Engineer: What is the target?

Analyst: LptE, a lipoprotein of Pseudomonadota that helps assemble lipopolysaccharide in the outer membrane.

Engineer: The target sequence is MAKVRTESSHSAALSRRAFIAAGAAGLFTLSGCGWHLRGRQTLPFSTLYIAMGENSLIAATIRRNIEAQTNVKVVKVRDEAEAIFEFLGQNRGTAVLAYNSEGRGRIYSLRLTNTFRVVAQNGNEILPATQIYATRELIKDESDYNGIANEERLLYEEMQQVLIHQMVARMAHISEEQFRLATETKK

The starting design, a 67-residue minibinder, is EWTLFIVEAAKEEYRELGVLPEESFRFYARHLRRFARSGSPRTRRMARRSLRDLEAFREEVQEAARQ

Here is the predicted structure of the unmutated complex.
Amino acid sequence: MAKVRTESSHSAALSRRAFIAAGAAGLFTLSGCGWHLRGRQTLPFSTLYIAMGENSLIAATIRRNIEAQTNVKVVKVRDEAEAIFEFLGQNRGTAVLAYNSEGRGRIYSLRLTNTFRVVAQNGNEILPATQIYATRELIKDESDYNGIANEERLLYEEMQQVLIHQMVARMAHISEEQFRLATETKK
Amino acid sequence: EWTLFIVEAAKEEYRELGVLPEESFRFYARHLRRFARSGSPRTRRMARRSLRDLEAFREEVQEAARQ
Repeated sequence: MAKVRTESSHSAALSRRAFIAAGAAGLFTLSGCGWHLRGRQTLPFSTLYIAMGENSLIAATIRRNIEAQTNVKVVKVRDEAEAIFEFLGQNRGTAVLAYNSEGRGRIYSLRLTNTFRVVAQNGNEILPATQIYATRELIKDESDYNGIANEERLLYEEMQQVLIHQMVARMAHISEEQFRLATETKK
Repeated sequence: EWTLFIVEAAKEEYRELGVLPEESFRFYARHLRRFARSGSPRTRRMARRSLRDLEAFREEVQEAARQ
């Protein structure tokens, strides 16, 4: 019965108890140290300037994620940065996917599209102008009329968070070759 | 019960953007498969036809991109 506790699953075999405790305990104590290295990316540059307004929530979110996921620090002065993030624009799109045969209910596709690039100090593109998007479904029914505007707003806010994380991910995978080509080419 | 415009929406996205990413095809196909499983008999037939049309359009887009 002590083995039931040490192998509390013949499926899991072993659990814990005193059986072989010295050996098993030693193995368990070594297993906790590797996780913090898996998520960080080492980029070929150390400083980024985010060319967005001082109070931009998008910029603040990009900064937090870049600094958490990479070696890069966001700087407040453009001339101090090796790379410059430029937000080129955002566009919202809507399409009808279906409507009820009575004409009172509709299903829409909502799309949010961001366009951005990353440039070096010389103006050359490290990442070329890149378009990314997210899509969501909105169901409009007259029984939900009062809540529809709030739901649409929340869906666009959710899509914006997705796109911010995608922009961060694209920057986090900038290669040394991309950076070298942009910074070593005079024109 | 439902009248579907999903293939038309995919074609309009392509006309507007000049590309149609695989994520968009998956989004449209997912909606069509949902209707094919749980719509009225008429809507299910329309959804199955629309899935075939969507796949044909996907192939057209992929062929155009190789040029």

Where does it sit?

Analyst: Against the target's strands. Its N-terminal loop pairs with the backbone at target L97 and Y99, while two helices reach target R111, Y133 and E137. All structures and binding effects here are computed, not measured.

Engineer: Binder T3, in that loop, touches target Y99 and shares a backbone hydrogen bond with it. Does T3H improve predicted binding?

Analyst: Yes, greatly, and this design becomes the running best. H3 keeps both interactions and also reaches target S101. The larger side chain may cover this edge of the site better.

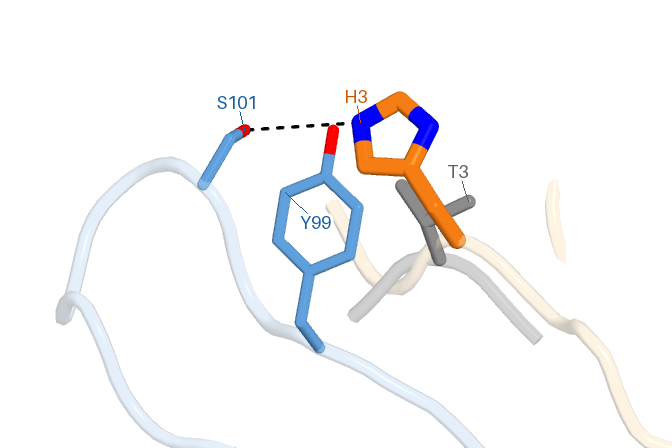
T3H beside target Y99 and S101, with the old side chain gray, the new one orange and target residues blue. These views use one predicted model apiece and draw its polar contacts as dashes; the description keeps to bonds found in a majority of the models.

Engineer: Binder E16, in helix 1, forms a salt bridge with target R111. In helix 2, H31 hydrogen-bonds to target E137, and F35 rests against target A98 and I107. After E16M, H31K and F35S, is binding more or less avid?

Analyst: Much less avid, the prediction says, and no reliable placement emerges. Losing a charge pair and an aromatic contact could both matter, but the three changes can't be separated.

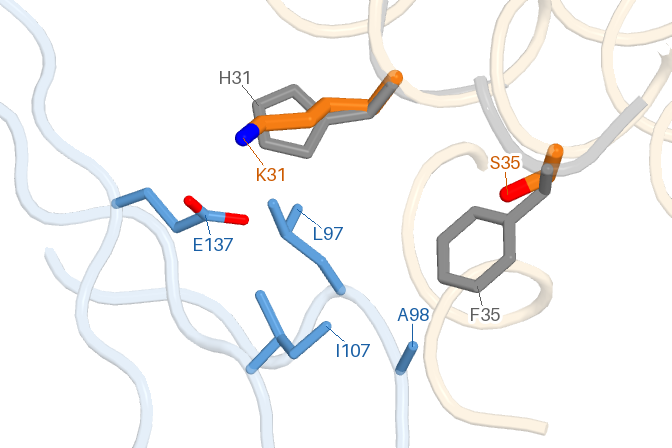
H31K and F35S, laid onto the earlier pose, near target L97, A98, I107 and E137.

Engineer: I'd welcome your opinion on whether E16F alone, replacing that partner of target R111, pushes affinity up or down.

Analyst: Down, in the model. F16 touches target R170 instead. A neutral ring cannot form the salt bridge, which may explain the loss.

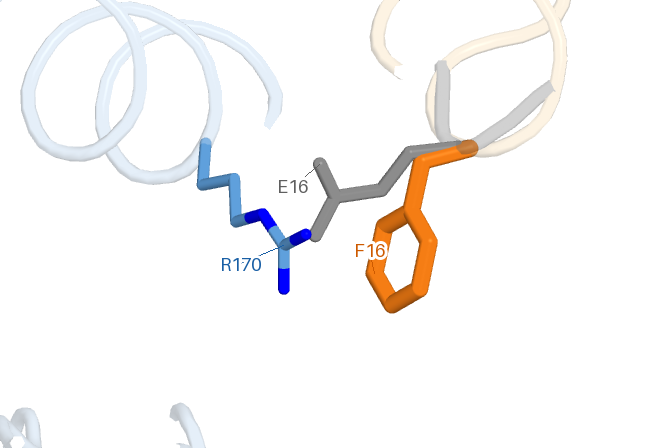
E16F near target R170, with the old binder laid onto the new pose.

Engineer: Binder L4, in the loop, only grazes target L97 and A98. Would L4D disrupt binding?

Analyst: Yes, severe disruption is predicted, with no dependable binding arrangement. Such light contacts don't explain that. Perhaps a charge is poorly tolerated in the segment that pairs with the target's backbone.

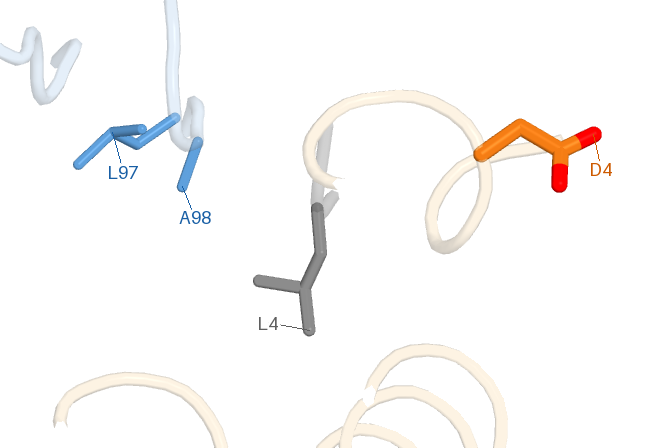
L4D, laid onto the earlier pose, beside target L97 and A98.

Engineer: Binder H31 touches and hydrogen-bonds to target E137. Might the H31I variant be expected to bind more poorly?

Analyst: No; it should bind better, and it becomes the running best. I31 gives up the hydrogen bond but stays against E137. Isoleucine may fit the nonpolar stretch of that glutamate's side chain well.

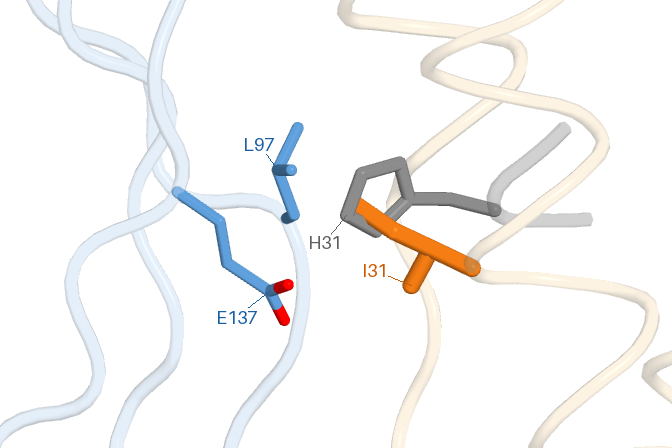
H31I beside target L97 and E137.

Engineer: Binder L4 brushes target L97 and A98. In helix 2, F27 lies across target L97, S109, T135, R136 and E137, and R34 forms a salt bridge with E137. Is binding preserved, improved or reduced following L4V, F27R and R34Y?

Analyst: Sharply reduced, as modelled. V4 still brushes the same residues. R27 pairs with E137 but sits near the like-charged R136, Y34 finds no lasting partner, and binder I31 loses its E137 contact. Giving up the broad aromatic contact plausibly contributes, though no change is isolated.

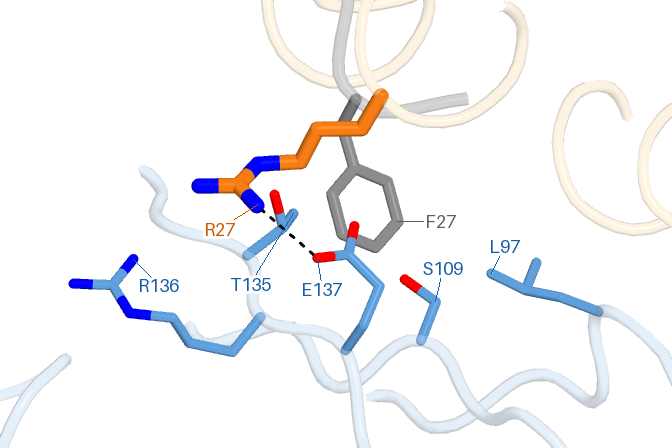
F27R among target L97, S109, T135, R136 and E137.

Engineer: Besides L4's light contacts, binder F5 touches target L97 and bonds to its backbone, while F35 meets target A98 and I107. Do L4Y, F5N and F35I together improve binding?

Analyst: No, predicted binding is far worse, and the binder docks differently. Y4 lies along target Y133, A134 and T135, hydrogen-bonding to T135 and Q166. N5 grazes T135, and I35 meets target E158. Removing two aromatic rings may undermine the original fit, but all three changes are suspects.

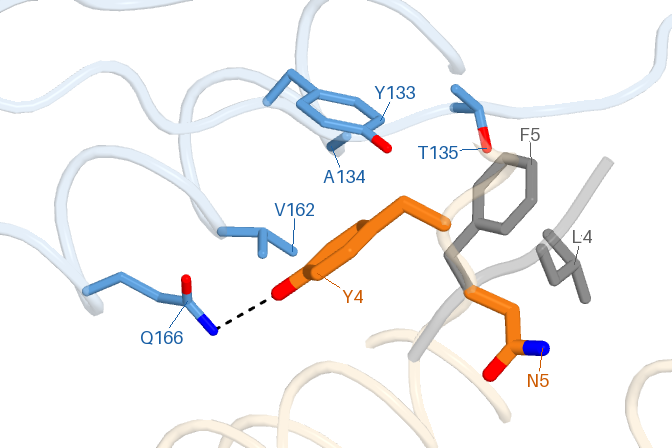
L4Y and F5N near target Y133, A134, T135, V162 and Q166, with the old binder laid onto the new pose.

Engineer: Binder E1 makes backbone hydrogen bonds with target S101 and sits near the like-charged E102. After E1D, is binding more or less avid?

Analyst: Far less avid, it seems from the model. The binder settles in another arrangement, with D1 just brushing target E137. The S101 bonds are gone, but the contacts don't explain why slightly shortening the side chain does so much.

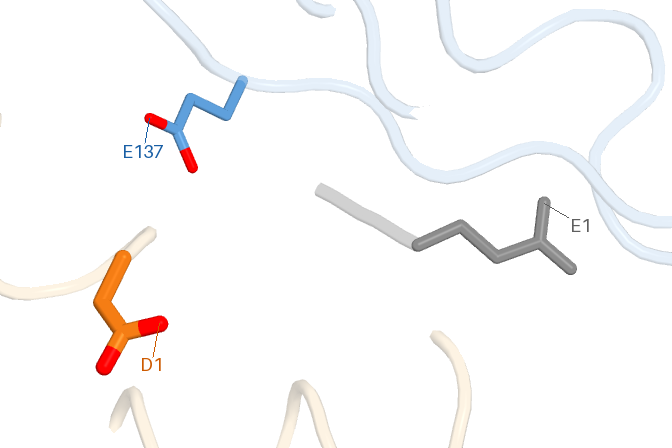
E1D near target E137, with the old binder laid onto the new pose.

Engineer: Binder F5 has that side-chain contact and backbone bond with target L97. In your opinion, does F5Y push affinity up or down?

Analyst: Up, by prediction, making this the running best. Y5 keeps both interactions, so the ring still seems to suit the spot. No new contact accounts for the benefit of the hydroxyl.

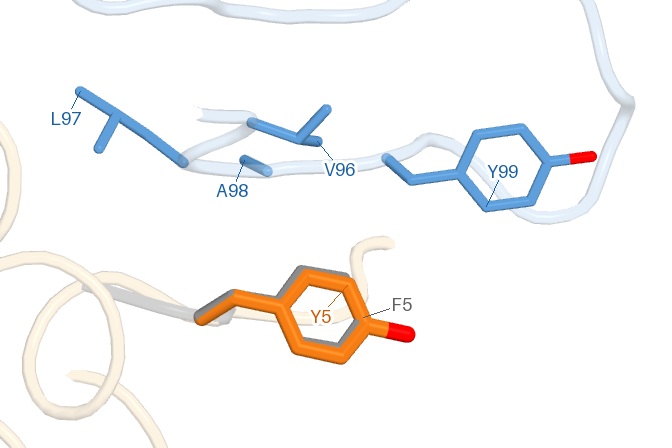
F5Y beside target V96, L97, A98 and Y99.

Engineer: Binder L17, in helix 1, rests against target R111 and Y133. Would L17N disrupt binding?

Analyst: Yes, modelled binding weakens. N17 holds no consistent contact, and binder E16 loses its salt bridge with R111, although binder S24 gains a hydrogen bond to Y133. A small polar side chain probably covers these two large residues poorly.

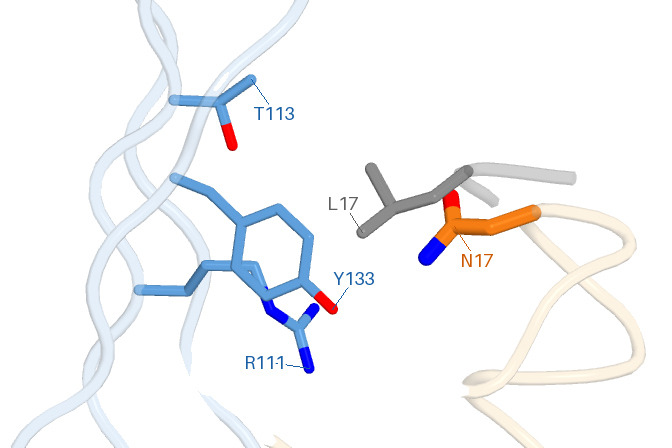
L17N near target R111, T113 and Y133.

Engineer: Binder A9, also in helix 1, lightly touches target A95, V96 and L97. Might A9S be expected to bind more poorly?

Analyst: Yes, much poorer binding is expected. The binder takes a different position, with a backbone hydrogen bond between S9 and target Q166. A hydroxyl may be unwelcome beside that nonpolar stretch, and serine favors helices less than alanine does.

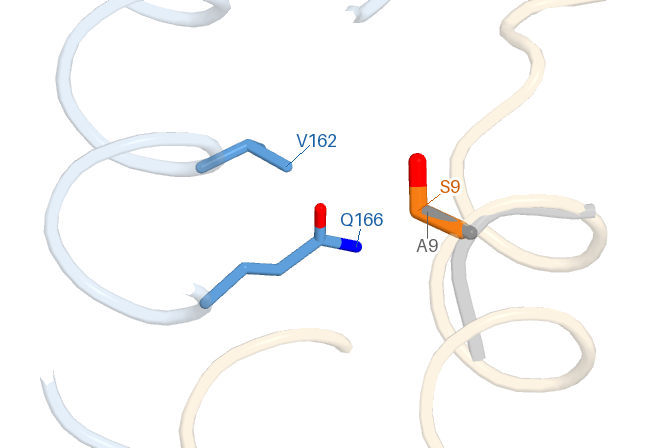
A9S near target V162 and Q166, with the old binder laid onto the new pose.

Engineer: In the running best, binder E1 has backbone hydrogen bonds with target S101 and E102. Is binding preserved, improved or reduced following E1N?

Analyst: Greatly reduced, the model suggests. The binder shifts, and N1 has no stable partner. Charge loss can't be the whole explanation, since E1D keeps the charge and also fares badly.

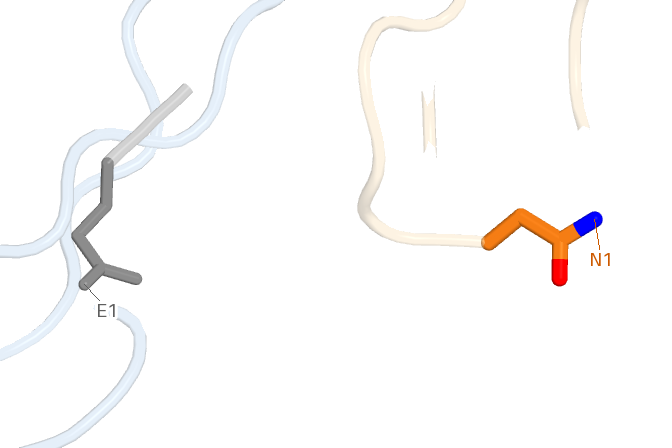
E1N, with the old binder laid onto the new pose and no target residue close enough to draw.

Engineer: Binder E1 has those same bonds, H3 bonds to target Y99's backbone and touches S101, and L17 meets target R111 and Y133. Do E1D, H3K and L17Y together improve binding?

Analyst: Yes, they are predicted to, and all three enter the running best. D1 only skims target Y99, N100 and S101, while K3 keeps the backbone bond. Y17 retains R111 and Y133, adds target Q131 and hydrogen-bonds to target T113.

Elsewhere, binder E13 gains contact and a hydrogen bond with Y133, and binder Y28 bonds to R111. Binder W2, E16 and P21 lose their links to target I107, R111 and Y133, respectively. Tyrosine's reach is a plausible benefit, but it isn't isolated. E1D, damaging alone in an earlier design, is tolerated in this company.

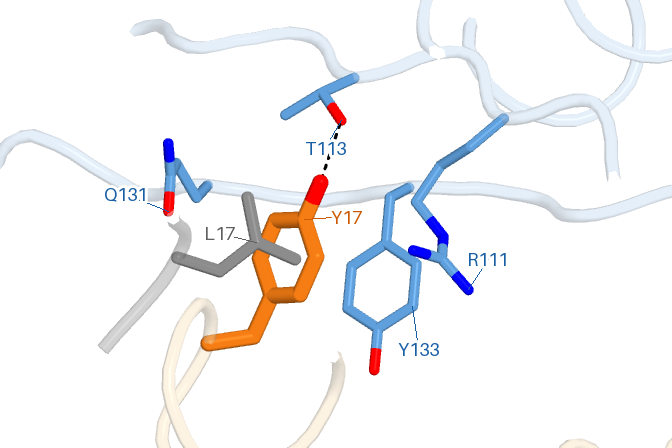
L17Y among target R111, T113, Q131 and Y133.

Engineer: Binder E13, in helix 1, touches both target R111 and Y133, with a salt bridge to the first and a hydrogen bond to the second. After E13D, is binding more or less avid?

Analyst: Less avid, in the prediction. D13 keeps the salt bridge but loses the rest, apparently being too short. Binder S24 bonds to Y133 and binder Y28 meets target L97, without making up the difference.

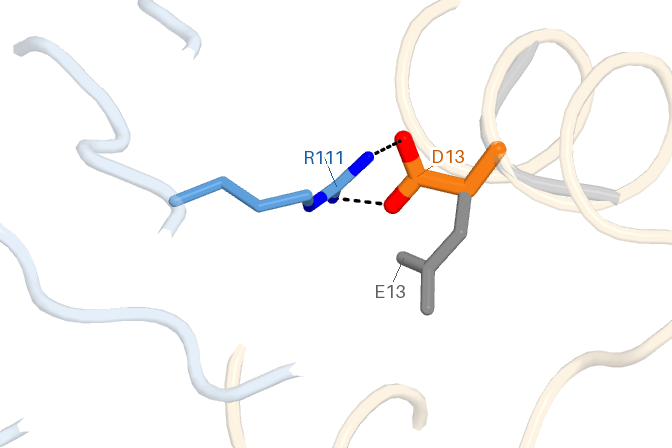
E13D near target R111, with the old binder laid onto the new pose.

Engineer: Binder K3 bonds to target Y99's backbone, Y17 engages target R111, T113, Q131 and Y133, and Y28 in helix 2 hydrogen-bonds to R111. Would you say K3W, Y17E and Y28Q push affinity up or down?

Analyst: Steeply down, as computed, with no trustworthy placement. Removing both tyrosines may dismantle the cluster around R111, though the tryptophan could also contribute.

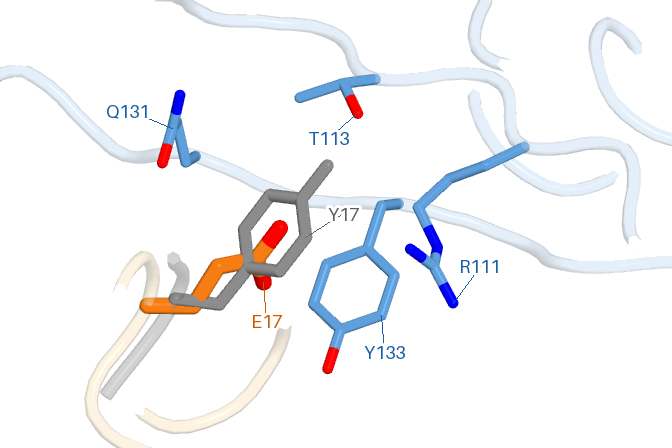
Y17E, laid onto the earlier pose, near target R111, T113, Q131 and Y133.

Engineer: Binder K3 contributes just that backbone bond with target Y99. Would K3R disrupt binding?

Analyst: No, predicted binding looks undisturbed, and the running best keeps lysine. R3 retains the bond and adds contact with Y99. Either long, basic side chain seems compatible with the pairing.

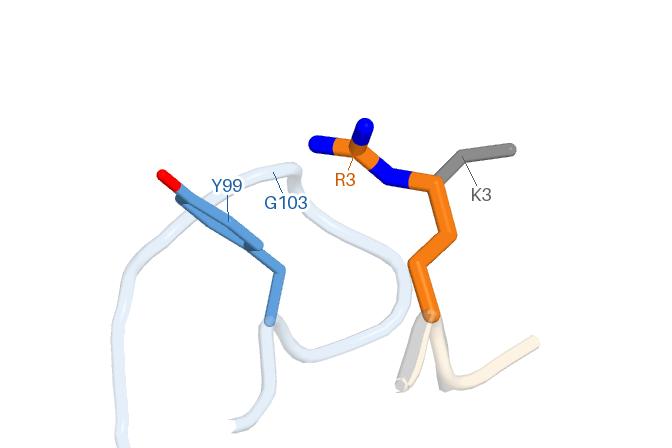
K3R near target Y99 and G103.

Engineer: Binder L4 still only grazes target L97 and A98. Might L4I be expected to bind more poorly?

Analyst: No; binding should be similar, and leucine stays. I4 makes the same faint contacts, consistent with a position that accepts a similar hydrophobic side chain but not aspartate.

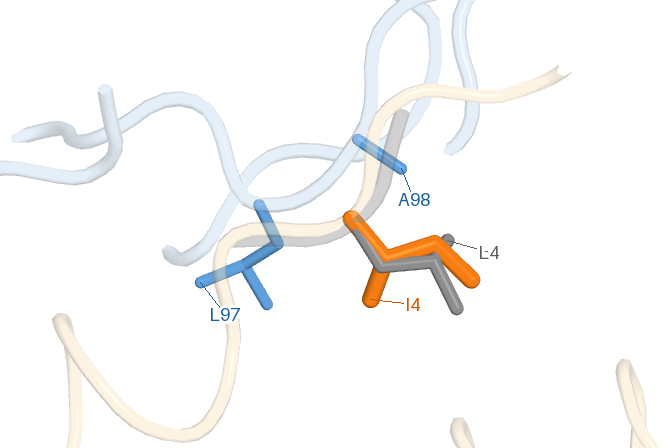
L4I beside target L97 and A98, with the old binder laid onto the new pose.

Engineer: Which design is best overall?

Analyst: The one carrying E1D, T3K, F5Y, L17Y and H31I relative to the start. It is predicted to bind far better, with a confidently modelled interface.

Its sequence is DWKLYIVEAAKEEYREYGVLPEESFRFYARILRRFARSGSPRTRRMARRSLRDLEAFREEVQEAARQ

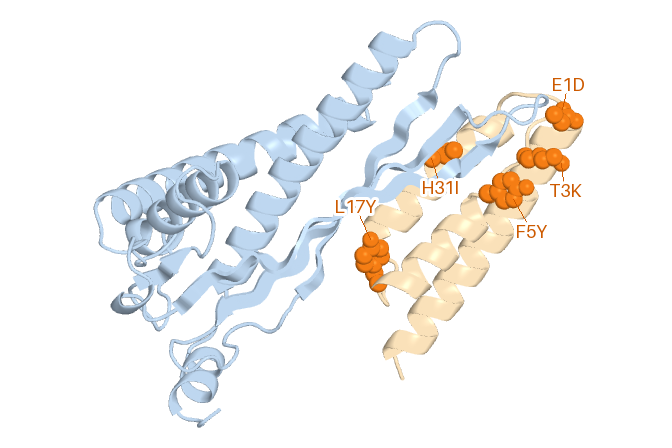
The final complex, with the target pale blue, the binder pale orange and side chains that differ from the start as orange spheres.

Engineer: What does this target want from a binder?

Analyst: The predictions favor backbone pairing from binder positions 3 and 5 to target Y99 and L97, with lysine or arginine at 3 and tyrosine at 5. Binder W2 and I6 add nonpolar contact alongside, though neither is varied here.

Around target R111 and Y133, they favor glutamate's reach at 13 and a large side chain at 17, with isoleucine at 31 against target E137. The best design also relies on Y17, F27, Y28, F35 and the R34 salt bridge, but their support comes from contacts and combined changes.

They disfavor aspartate at 4 or 13, serine at 9, asparagine at 17, and phenylalanine in place of the salt-bridging E16. Shortening E1 alone also lowers predicted binding, so aspartate there is supported only alongside K3 and Y17.